# Residue replacements in a nanobody against a Ravarandavirus DUF4326 domain-containing protein

The surface covered by the nanobody (VHH) was a largely helical face of the DUF4326 domain-containing protein from Ravarandavirus, where aromatic and aliphatic side chains lay among polar groups. All structures and binding outcomes described here were computed, not measured.

Target sequence: MQPPIIIASQRNLSPLLGYTDVRCDRASVLGNPFELTHESQRPQVCAAYKDYFGRNLVASIFTPGEPVKVGSYGLQIARTFKNPTPQQFVAELNRLYDLALSGVKLRLLCWCKPLPCHVDTIQEYLLFSIGYKVEIAPCQIKLF

Starting binder sequence: EVQLVESGGGLVQAGGSLRLSCVASGITGNLVGMAWYRQPPGNERDWVATIDGEYTEYADSVKGRFTVSRDNAKNTLYLQMNSLEPEDTATYYCWDERRDIWGQGTLVTVSS

Computed backbone of the complex, before any changes:
Amino acid sequence: MQPPIIIASQRNLSPLLGYTDVRCDRASVLGNPFELTHESQRPQVCAAYKDYFGRNLVASIFTPGEPVKVGSYGLQIARTFKNPTPQQFVAELNRLYDLALSGVKLRLLCWCKPLPCHVDTIQEYLLFSIGYKVEIAPCQIKLF
Amino acid sequence: EVQLVESGGGLVQAGGSLRLSCVASGITGNLVGMAWYRQPPGNERDWVATIDGEYTEYADSVKGRFTVSRDNAKNTLYLQMNSLEPEDTATYYCWDERRDIWGQGTLVTVSS
């Protein structure tokens, strides 16, 4: 059984039958605000995105019209960052959730794979949300 | 057809503890964006705590005393309330954000 949600890099992307492609780069409201200026920053950028992600989830309840402030992470902010409100951010997550729950298989697109990236956070959240379990089986070491 | 039912409320002395439960039925997937609200007698509903995936947040008035959690196998949301104060007296409600569904509430009375 194929995983309901996978990640692929847009670099040399090939068609994949049975999956719907979803952009999660900066063309999306889910795009990573934090620019990776040195490879050594990758863990910090991924951690910052995870915190930013969680802040959008919670802020959508109290401060839905105010974008989450990204300046406090000490990282360079990409010029193409859309700066969404928490409601805009969560609305896109809900759209993806509804698709996945209905049985549509998603391929989330980034530019960074196979290296860790912000889309790992998005995938983990969506898989959890739909109740997908990564079973402890010898042949399931990776979701791909 | 999703329903939320709170339980675990009651009378407790100041400094005491209670654990509230919110059982969801009729859902597909996991409990995801869920919150606890409370309505003190004669007042508006106030936000208490939110849990969404692994992310939690608390109102300043309960931070450090209350803990929200969930048990996905039981479709149950919990609110552990410690060091209760008379100001915590309220009817406590759980809320499912995605479905905009409220439970009927459970009353907590904290006596001094």

Numbering is sequential along each chain and follows no antibody scheme. Residues belong to the binder unless marked as the target's. Initially, CDR1 lay against target L101, Y125, F128 and S129, CDR2 followed the target helix from K50 to I61, and CDR3 reached target S60, I61, N94, Y97 and Y125. Each step modified the working design, meaning the best design up to that point.

## Step 1: N30L

The first replacement, N30L, was predicted to hurt binding severely. In CDR1, N30 had packed against target F128 and hydrogen-bonded to its backbone, while also making a main-chain hydrogen bond with target S129. The variant could not be placed reliably and was dropped. Leucine is similar in size but has no amide, suggesting that the side-chain hydrogen bond mattered.

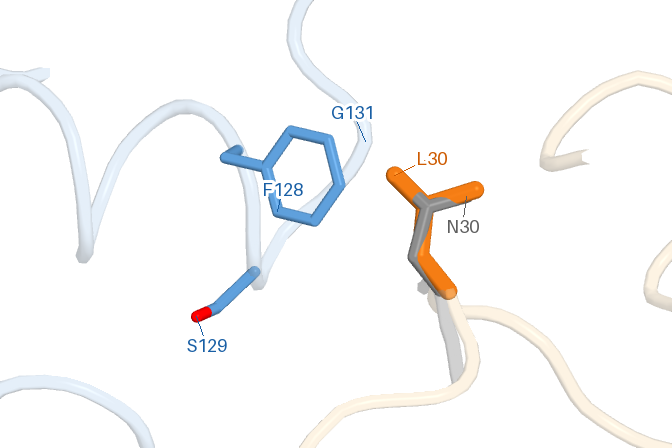
N30L beside target F128, S129 and G131, with the old side chain in gray, the new one in orange and target residues in blue. The close-ups each come from a single predicted structure, whose polar contacts are dashed; the description keeps to bonds found in a majority of the models.

## Step 2: Y55L

The Y55L variant was expected to bind far more weakly than the working design. The CDR2 tyrosine had rested on target K50, F53, G54 and L57, whereas leucine yielded no dependable complex. A branched aliphatic group may fit poorly over the shallow surface at a helical glycine. Y55 was kept.

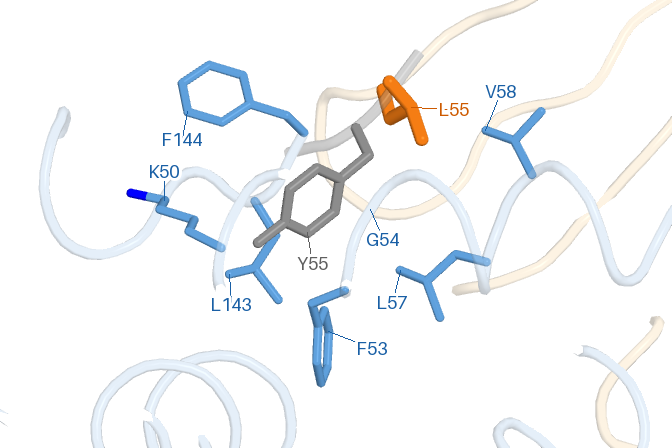
Y55L near target K50, F53, G54, L57 and V58.

## Step 3: N30L+E54Q+R99K

With N30L+E54Q+R99K, the nanobody was predicted to be a poorer binder than the working design. Besides the N30 amide, it lost the charge that paired CDR2 residue E54 with target K50. R99, in CDR3, had only grazed target Y97. The binding mode became uncertain, leaving the individual effects unresolved, and the set was discarded.

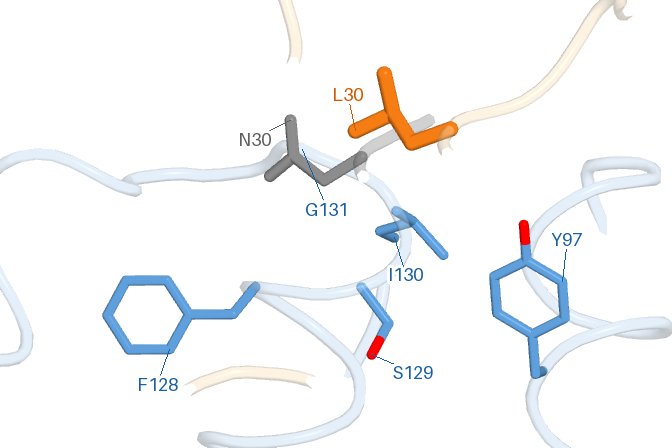
N30L with target Y97, F128, S129, I130 and G131.

## Step 4: T50M+R98H+R99V

Grafting T50M+R98H+R99V onto the working design greatly loosened its modelled grip. T50 in CDR2 had touched target I61, and R98 in CDR3 had hydrogen-bonded to target N94 and Y125 while lying against target Y97. Histidine lacks the reach of arginine, which may have contributed, but no trustworthy arrangement emerged to show this. None of the three was retained.

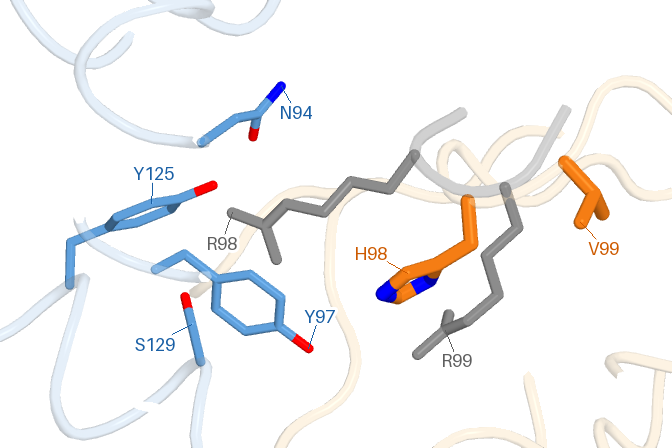
R98H+R99V near target N94, Y97, Y125 and S129, with the variant overlaid on the earlier design's pose.

## Step 5: D52E

Next came D52E, which sharply reduced predicted binding. D52 in CDR2 had sat against target L57 and Y125 and hydrogen-bonded to the latter. The variant had no well-defined position on the target and was set aside. Because glutamate keeps the charge and adds one methylene, the site probably depended on side-chain length.

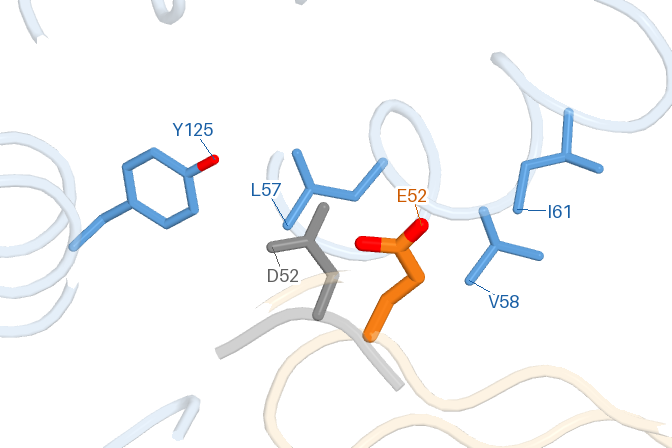
D52E among target L57, V58, I61 and Y125.

## Step 6: G53W

The G53W variant was expected to bind far more strongly than the working design. Glycine at this CDR2 position had only brushed target Y125 and F128. Tryptophan packed against both, and also against target K50, F53, L57, T121 and E124, while V32 gained contact with target F128. The indole apparently filled vacant space between two target helices, burying nonpolar surface. This variant became the working design.

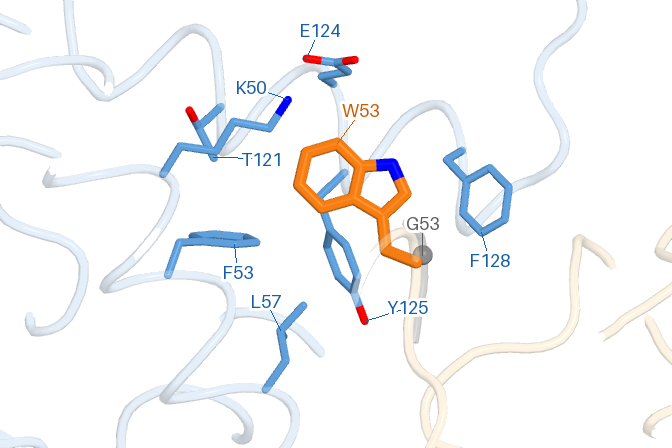
G53W among target K50, F53, L57, T121, E124, Y125 and F128.

## Step 7: V32Y+T50I+R98F

V32Y+T50I+R98F gave a much poorer predicted binder than the working design. In CDR1, Y32 reached target Y97 and hydrogen-bonded to target N94, but both it and N30 lost packing on target F128. I50 added target F62, while F98 gave up the arginine's hydrogen bonds to target N94 and Y125. The losses presumably outweighed the new contacts, and the combination was rejected.

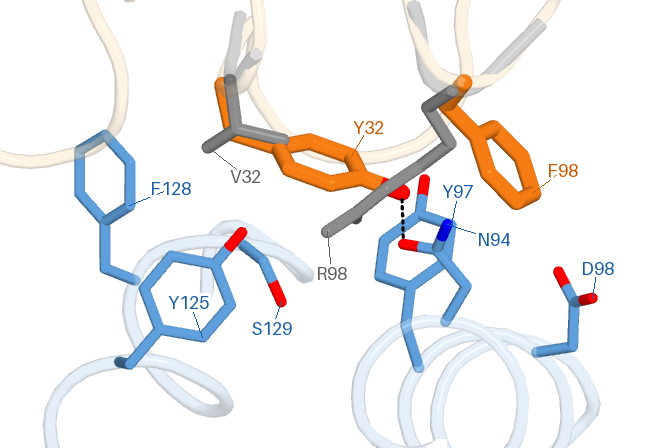
V32Y+R98F with target N94, Y97, D98, Y125, F128 and S129.

## Step 8: D52W+Y55G+R99T

Introducing D52W+Y55G+R99T greatly weakened the working design's computed hold. All three original side chains had made hydrogen bonds in that design: D52 to target Y125, Y55 to the backbone of target K50, and R99 to target Y97. Tryptophan may also have crowded position 52, although no credible complex was available to confirm this. The variant was dropped.

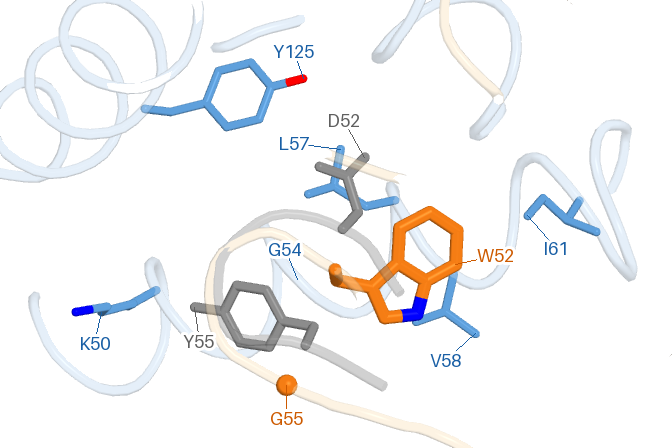
D52W+Y55G near target K50, G54, L57, V58, I61 and Y125.

## Step 9: L31T+T56A+R99N

The next set, L31T+T56A+R99N, was predicted to hurt binding. Position 31 in CDR1 stayed at the margin of target F128, and position 56 in CDR2 lost its faint contact with target V58. The shorter N99 did not keep the hydrogen bond to target Y97, and D52 disengaged from target Y125. Either polar loss could have contributed, and the set was not kept.

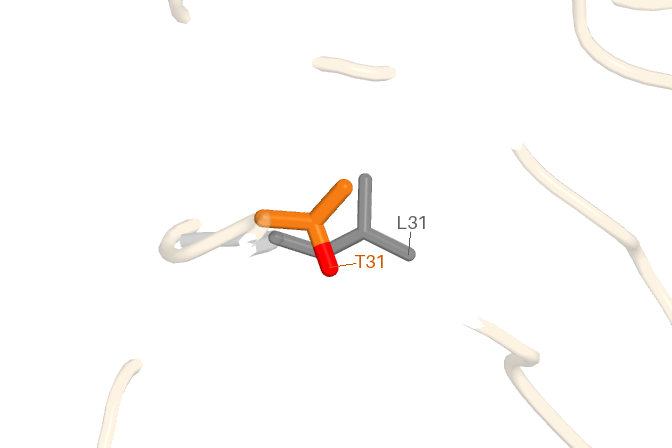
L31T, with no target residue close enough to be drawn.

## Step 10: L31H

Weaker binding than that of the working design was expected of the L31H variant. Leucine and histidine both merely skimmed target F128, so the contacts did not explain the decline. An effect on the shape of CDR1 was possible. L31 stayed.

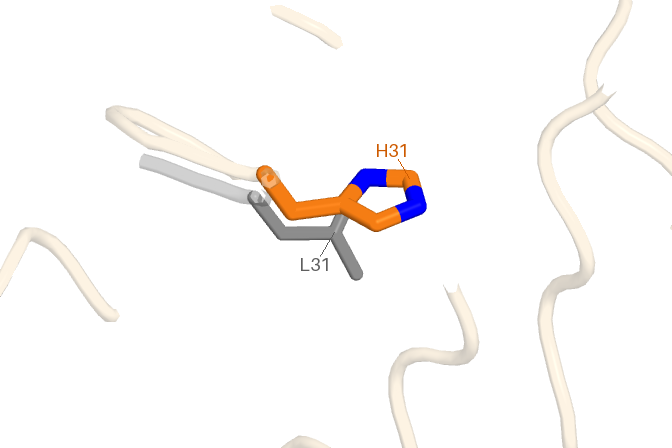
L31H, with no target residue near enough to appear.

## Step 11: N30F+G33H+E57P

Carrying N30F+G33H+E57P, the nanobody was modelled as a far poorer binder. F30 touched target F128 and G131 without the former hydrogen bonds, and P57 in CDR2 kept target V58 but lost target F62. In CDR1, where glycine had scarcely met target I61, H33 packed on target L57 and hydrogen-bonded to target Y125. D52 lost that same tyrosine, perhaps displaced by the histidine. The working design was unchanged.

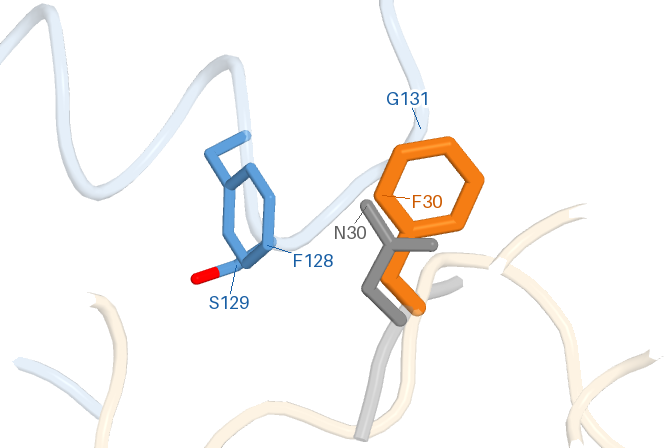
N30F beside target F128, S129 and G131.

## Step 12: Y55W

Grafting Y55W onto the working design left its predicted grip about the same. Tyrosine had packed on target G54 and L57 and hydrogen-bonded to the backbone of target K50. Tryptophan instead lay over target K50, D51 and G54, while V32 lost contact with target F128. One flat ring seemingly served as well as another, and Y55 was retained.

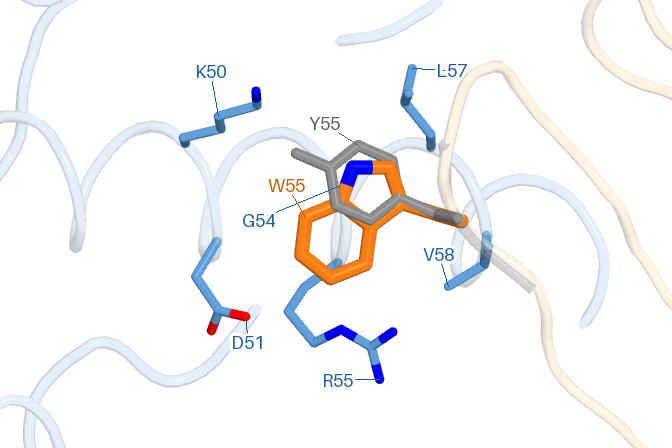
Y55W near target K50, D51, G54, R55, L57 and V58.

## Step 13: Y55N

Y55N, examined next, made little difference to predicted binding. Asparagine contacted only target G54, and D52 lost its packing on target Y125 but kept the hydrogen bond. With W53 present, position 55 thus appeared to need neither a ring nor a bond to the target backbone. The replacement was not adopted.

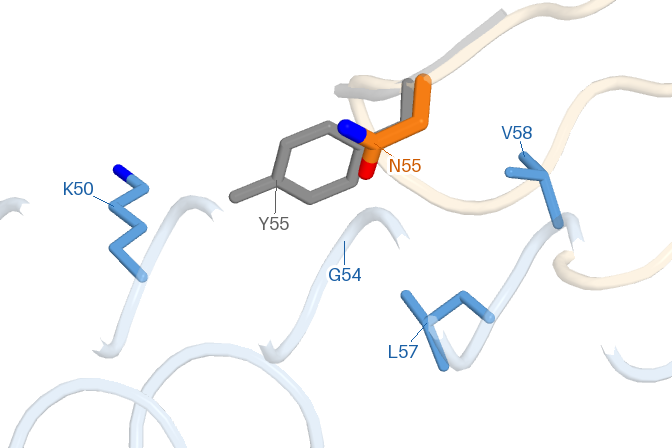
Y55N near target K50, G54, L57 and V58.

## Step 14: G29T+Y55F+E97H

The G29T+Y55F+E97H variant was expected to bind more strongly than the working design. In CDR1, where glycine had made only glancing contacts, T29 hydrogen-bonded to target Y97 and packed on target L101 and I130, a setting suited to its hydroxyl and methyl groups. F55 lay on target K50 and G54 without the tyrosine's hydrogen bond, and H97 in CDR3 kept target I61 but lost the bond to target S60.

Elsewhere, T28 left target L101, and the hydrogen bonds from N30 to target S129 and from R98 to target N94 disappeared. The new CDR1 contacts may have offset these losses, but no replacement was tested alone. All three entered the working design.

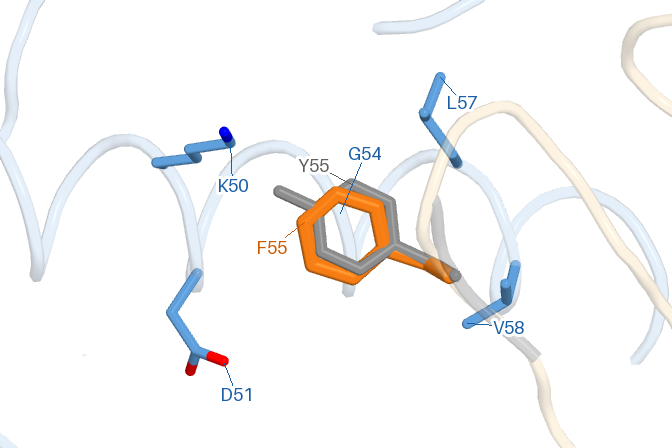
Y55F near target K50, D51, G54, L57 and V58.

## Step 15: D52G

D52G produced a much poorer predicted binder than the working design. It removed the side chain that had packed on target L57 and hydrogen-bonded to target Y125, and the variant could not be positioned with confidence. Together with D52E, this suggested a need for a short polar group precisely placed, though glycine may also have loosened the loop. D52 was kept.

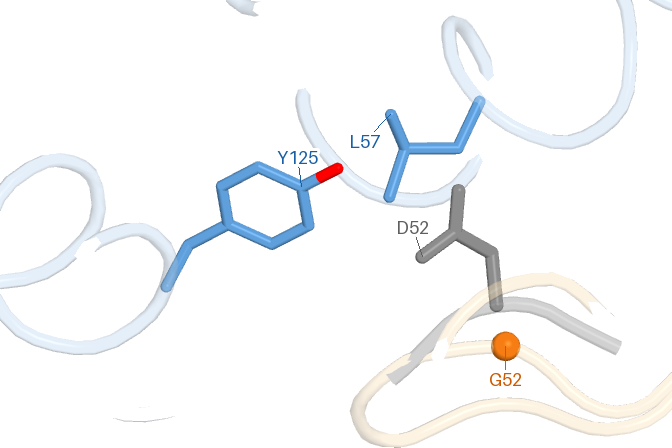
D52G beside target L57 and Y125.

## Step 16: F55L

Placing F55L in the working design greatly loosened its computed grip. Leucine kept target G54 and exchanged target K50 for target L57. Packing was also lost between V32 and target Y125, A35 and target I61, and T50 and target V58. Since three aromatic residues and the planar amide of asparagine had been tolerated, leucine's nonplanar, branched end may have shifted the binder. F55 remained.

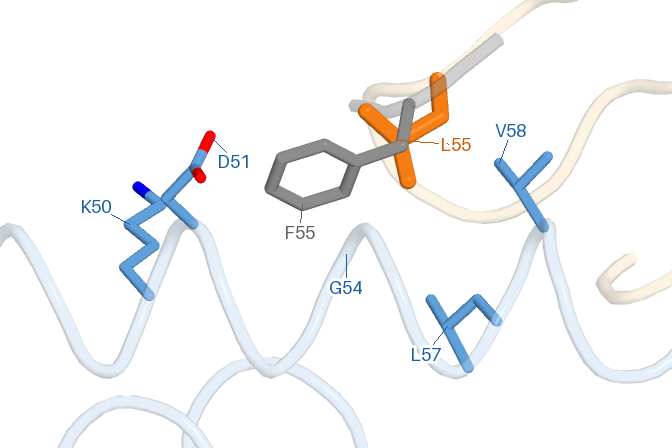
F55L near target K50, D51, G54, L57 and V58.

## Step 17: T29M+L31F+G33D

The combination T29M+L31F+G33D was predicted to impair binding. M29 lost the threonine's contacts with target Y97, L101 and I130, F31 made no persistent contact, and D33 brought a charge to the edge of target I61. A35 and T50 left that isoleucine, and E57 left target F62. New hydrogen bonds from N30 to target S129 and from R98 to target N94 and Y125 apparently did not compensate, and the variant was discarded.

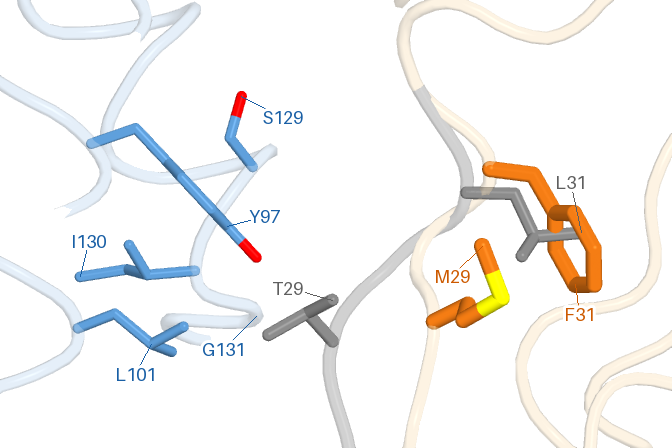
T29M+L31F with target Y97, L101, S129, I130 and G131.

## Step 18: N30W+E57L+R98S

The N30W+E57L+R98S variant was expected to bind far more weakly than the working design. W30 touched target F128 and G131 but made no backbone hydrogen bond, and the short S98 no longer reached target N94 or Y97. Leucine at position 57 preserved packing on target V58 and F62. W47 replaced A35 at target I61, and D52 lost target Y125. Several losses could have contributed, and the set was not adopted.

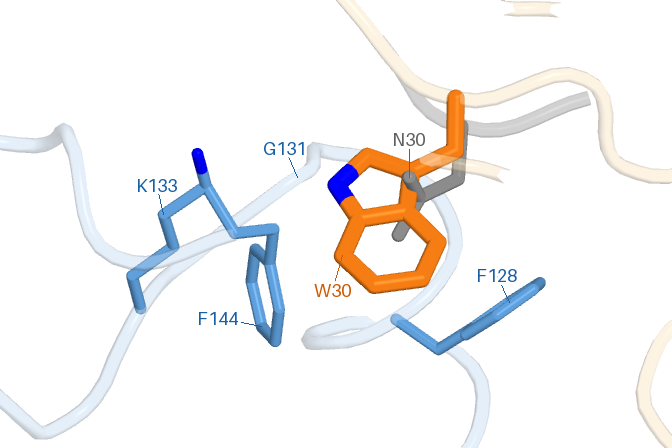
N30W beside target F128, G131, K133 and F144.

## The resulting design

The best design, reached in step 14, carried G29T+G53W+Y55F+E97H. It was predicted to bind far better than the starting nanobody, and its interface was modelled with confidence.

Final binder sequence: EVQLVESGGGLVQAGGSLRLSCVASGITTNLVGMAWYRQPPGNERDWVATIDWEFTEYADSVKGRFTVSRDNAKNTLYLQMNSLEPEDTATYYCWDHRRDIWGQGTLVTVSS

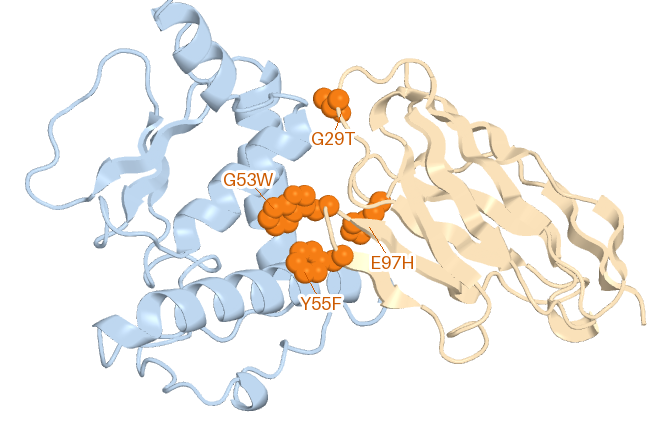
The whole final complex, with the target in pale blue, the binder in pale orange and side chains that differ from the start as orange spheres.

## What the predictions favored

Above all, the predictions favored tryptophan at position 53, bridging the target helices that bear F53 and L57 on one side and Y125 and F128 on the other. This was the only gain traced to a single replacement. Beside it, they favored aspartate at 52, hydrogen-bonded to target Y125, and in CDR1 asparagine at 30, bonded to the backbone of target F128. Position 55, over target G54, accepted side chains ending in a flat group, whether ring or amide.

Evidence for a small hydroxyl-bearing residue at 29, histidine at 97 and long arginines at 98 and 99 came only from combined replacements. The modelled interface also included a salt bridge from E54 to target K50, V32 against target Y125 and F128, and W47, T50, E57 and W95 across the nonpolar patch of target V58, I61 and F62.

The predictions argued against lengthening or removing the side chain at 52, hydrophobic residues at 30, leucine at 55 and histidine at 31. Combinations that enlarged V32 or G33 also fared poorly. Overall, they favored filling vacant space while preserving the hydrogen bonds of N30 and D52.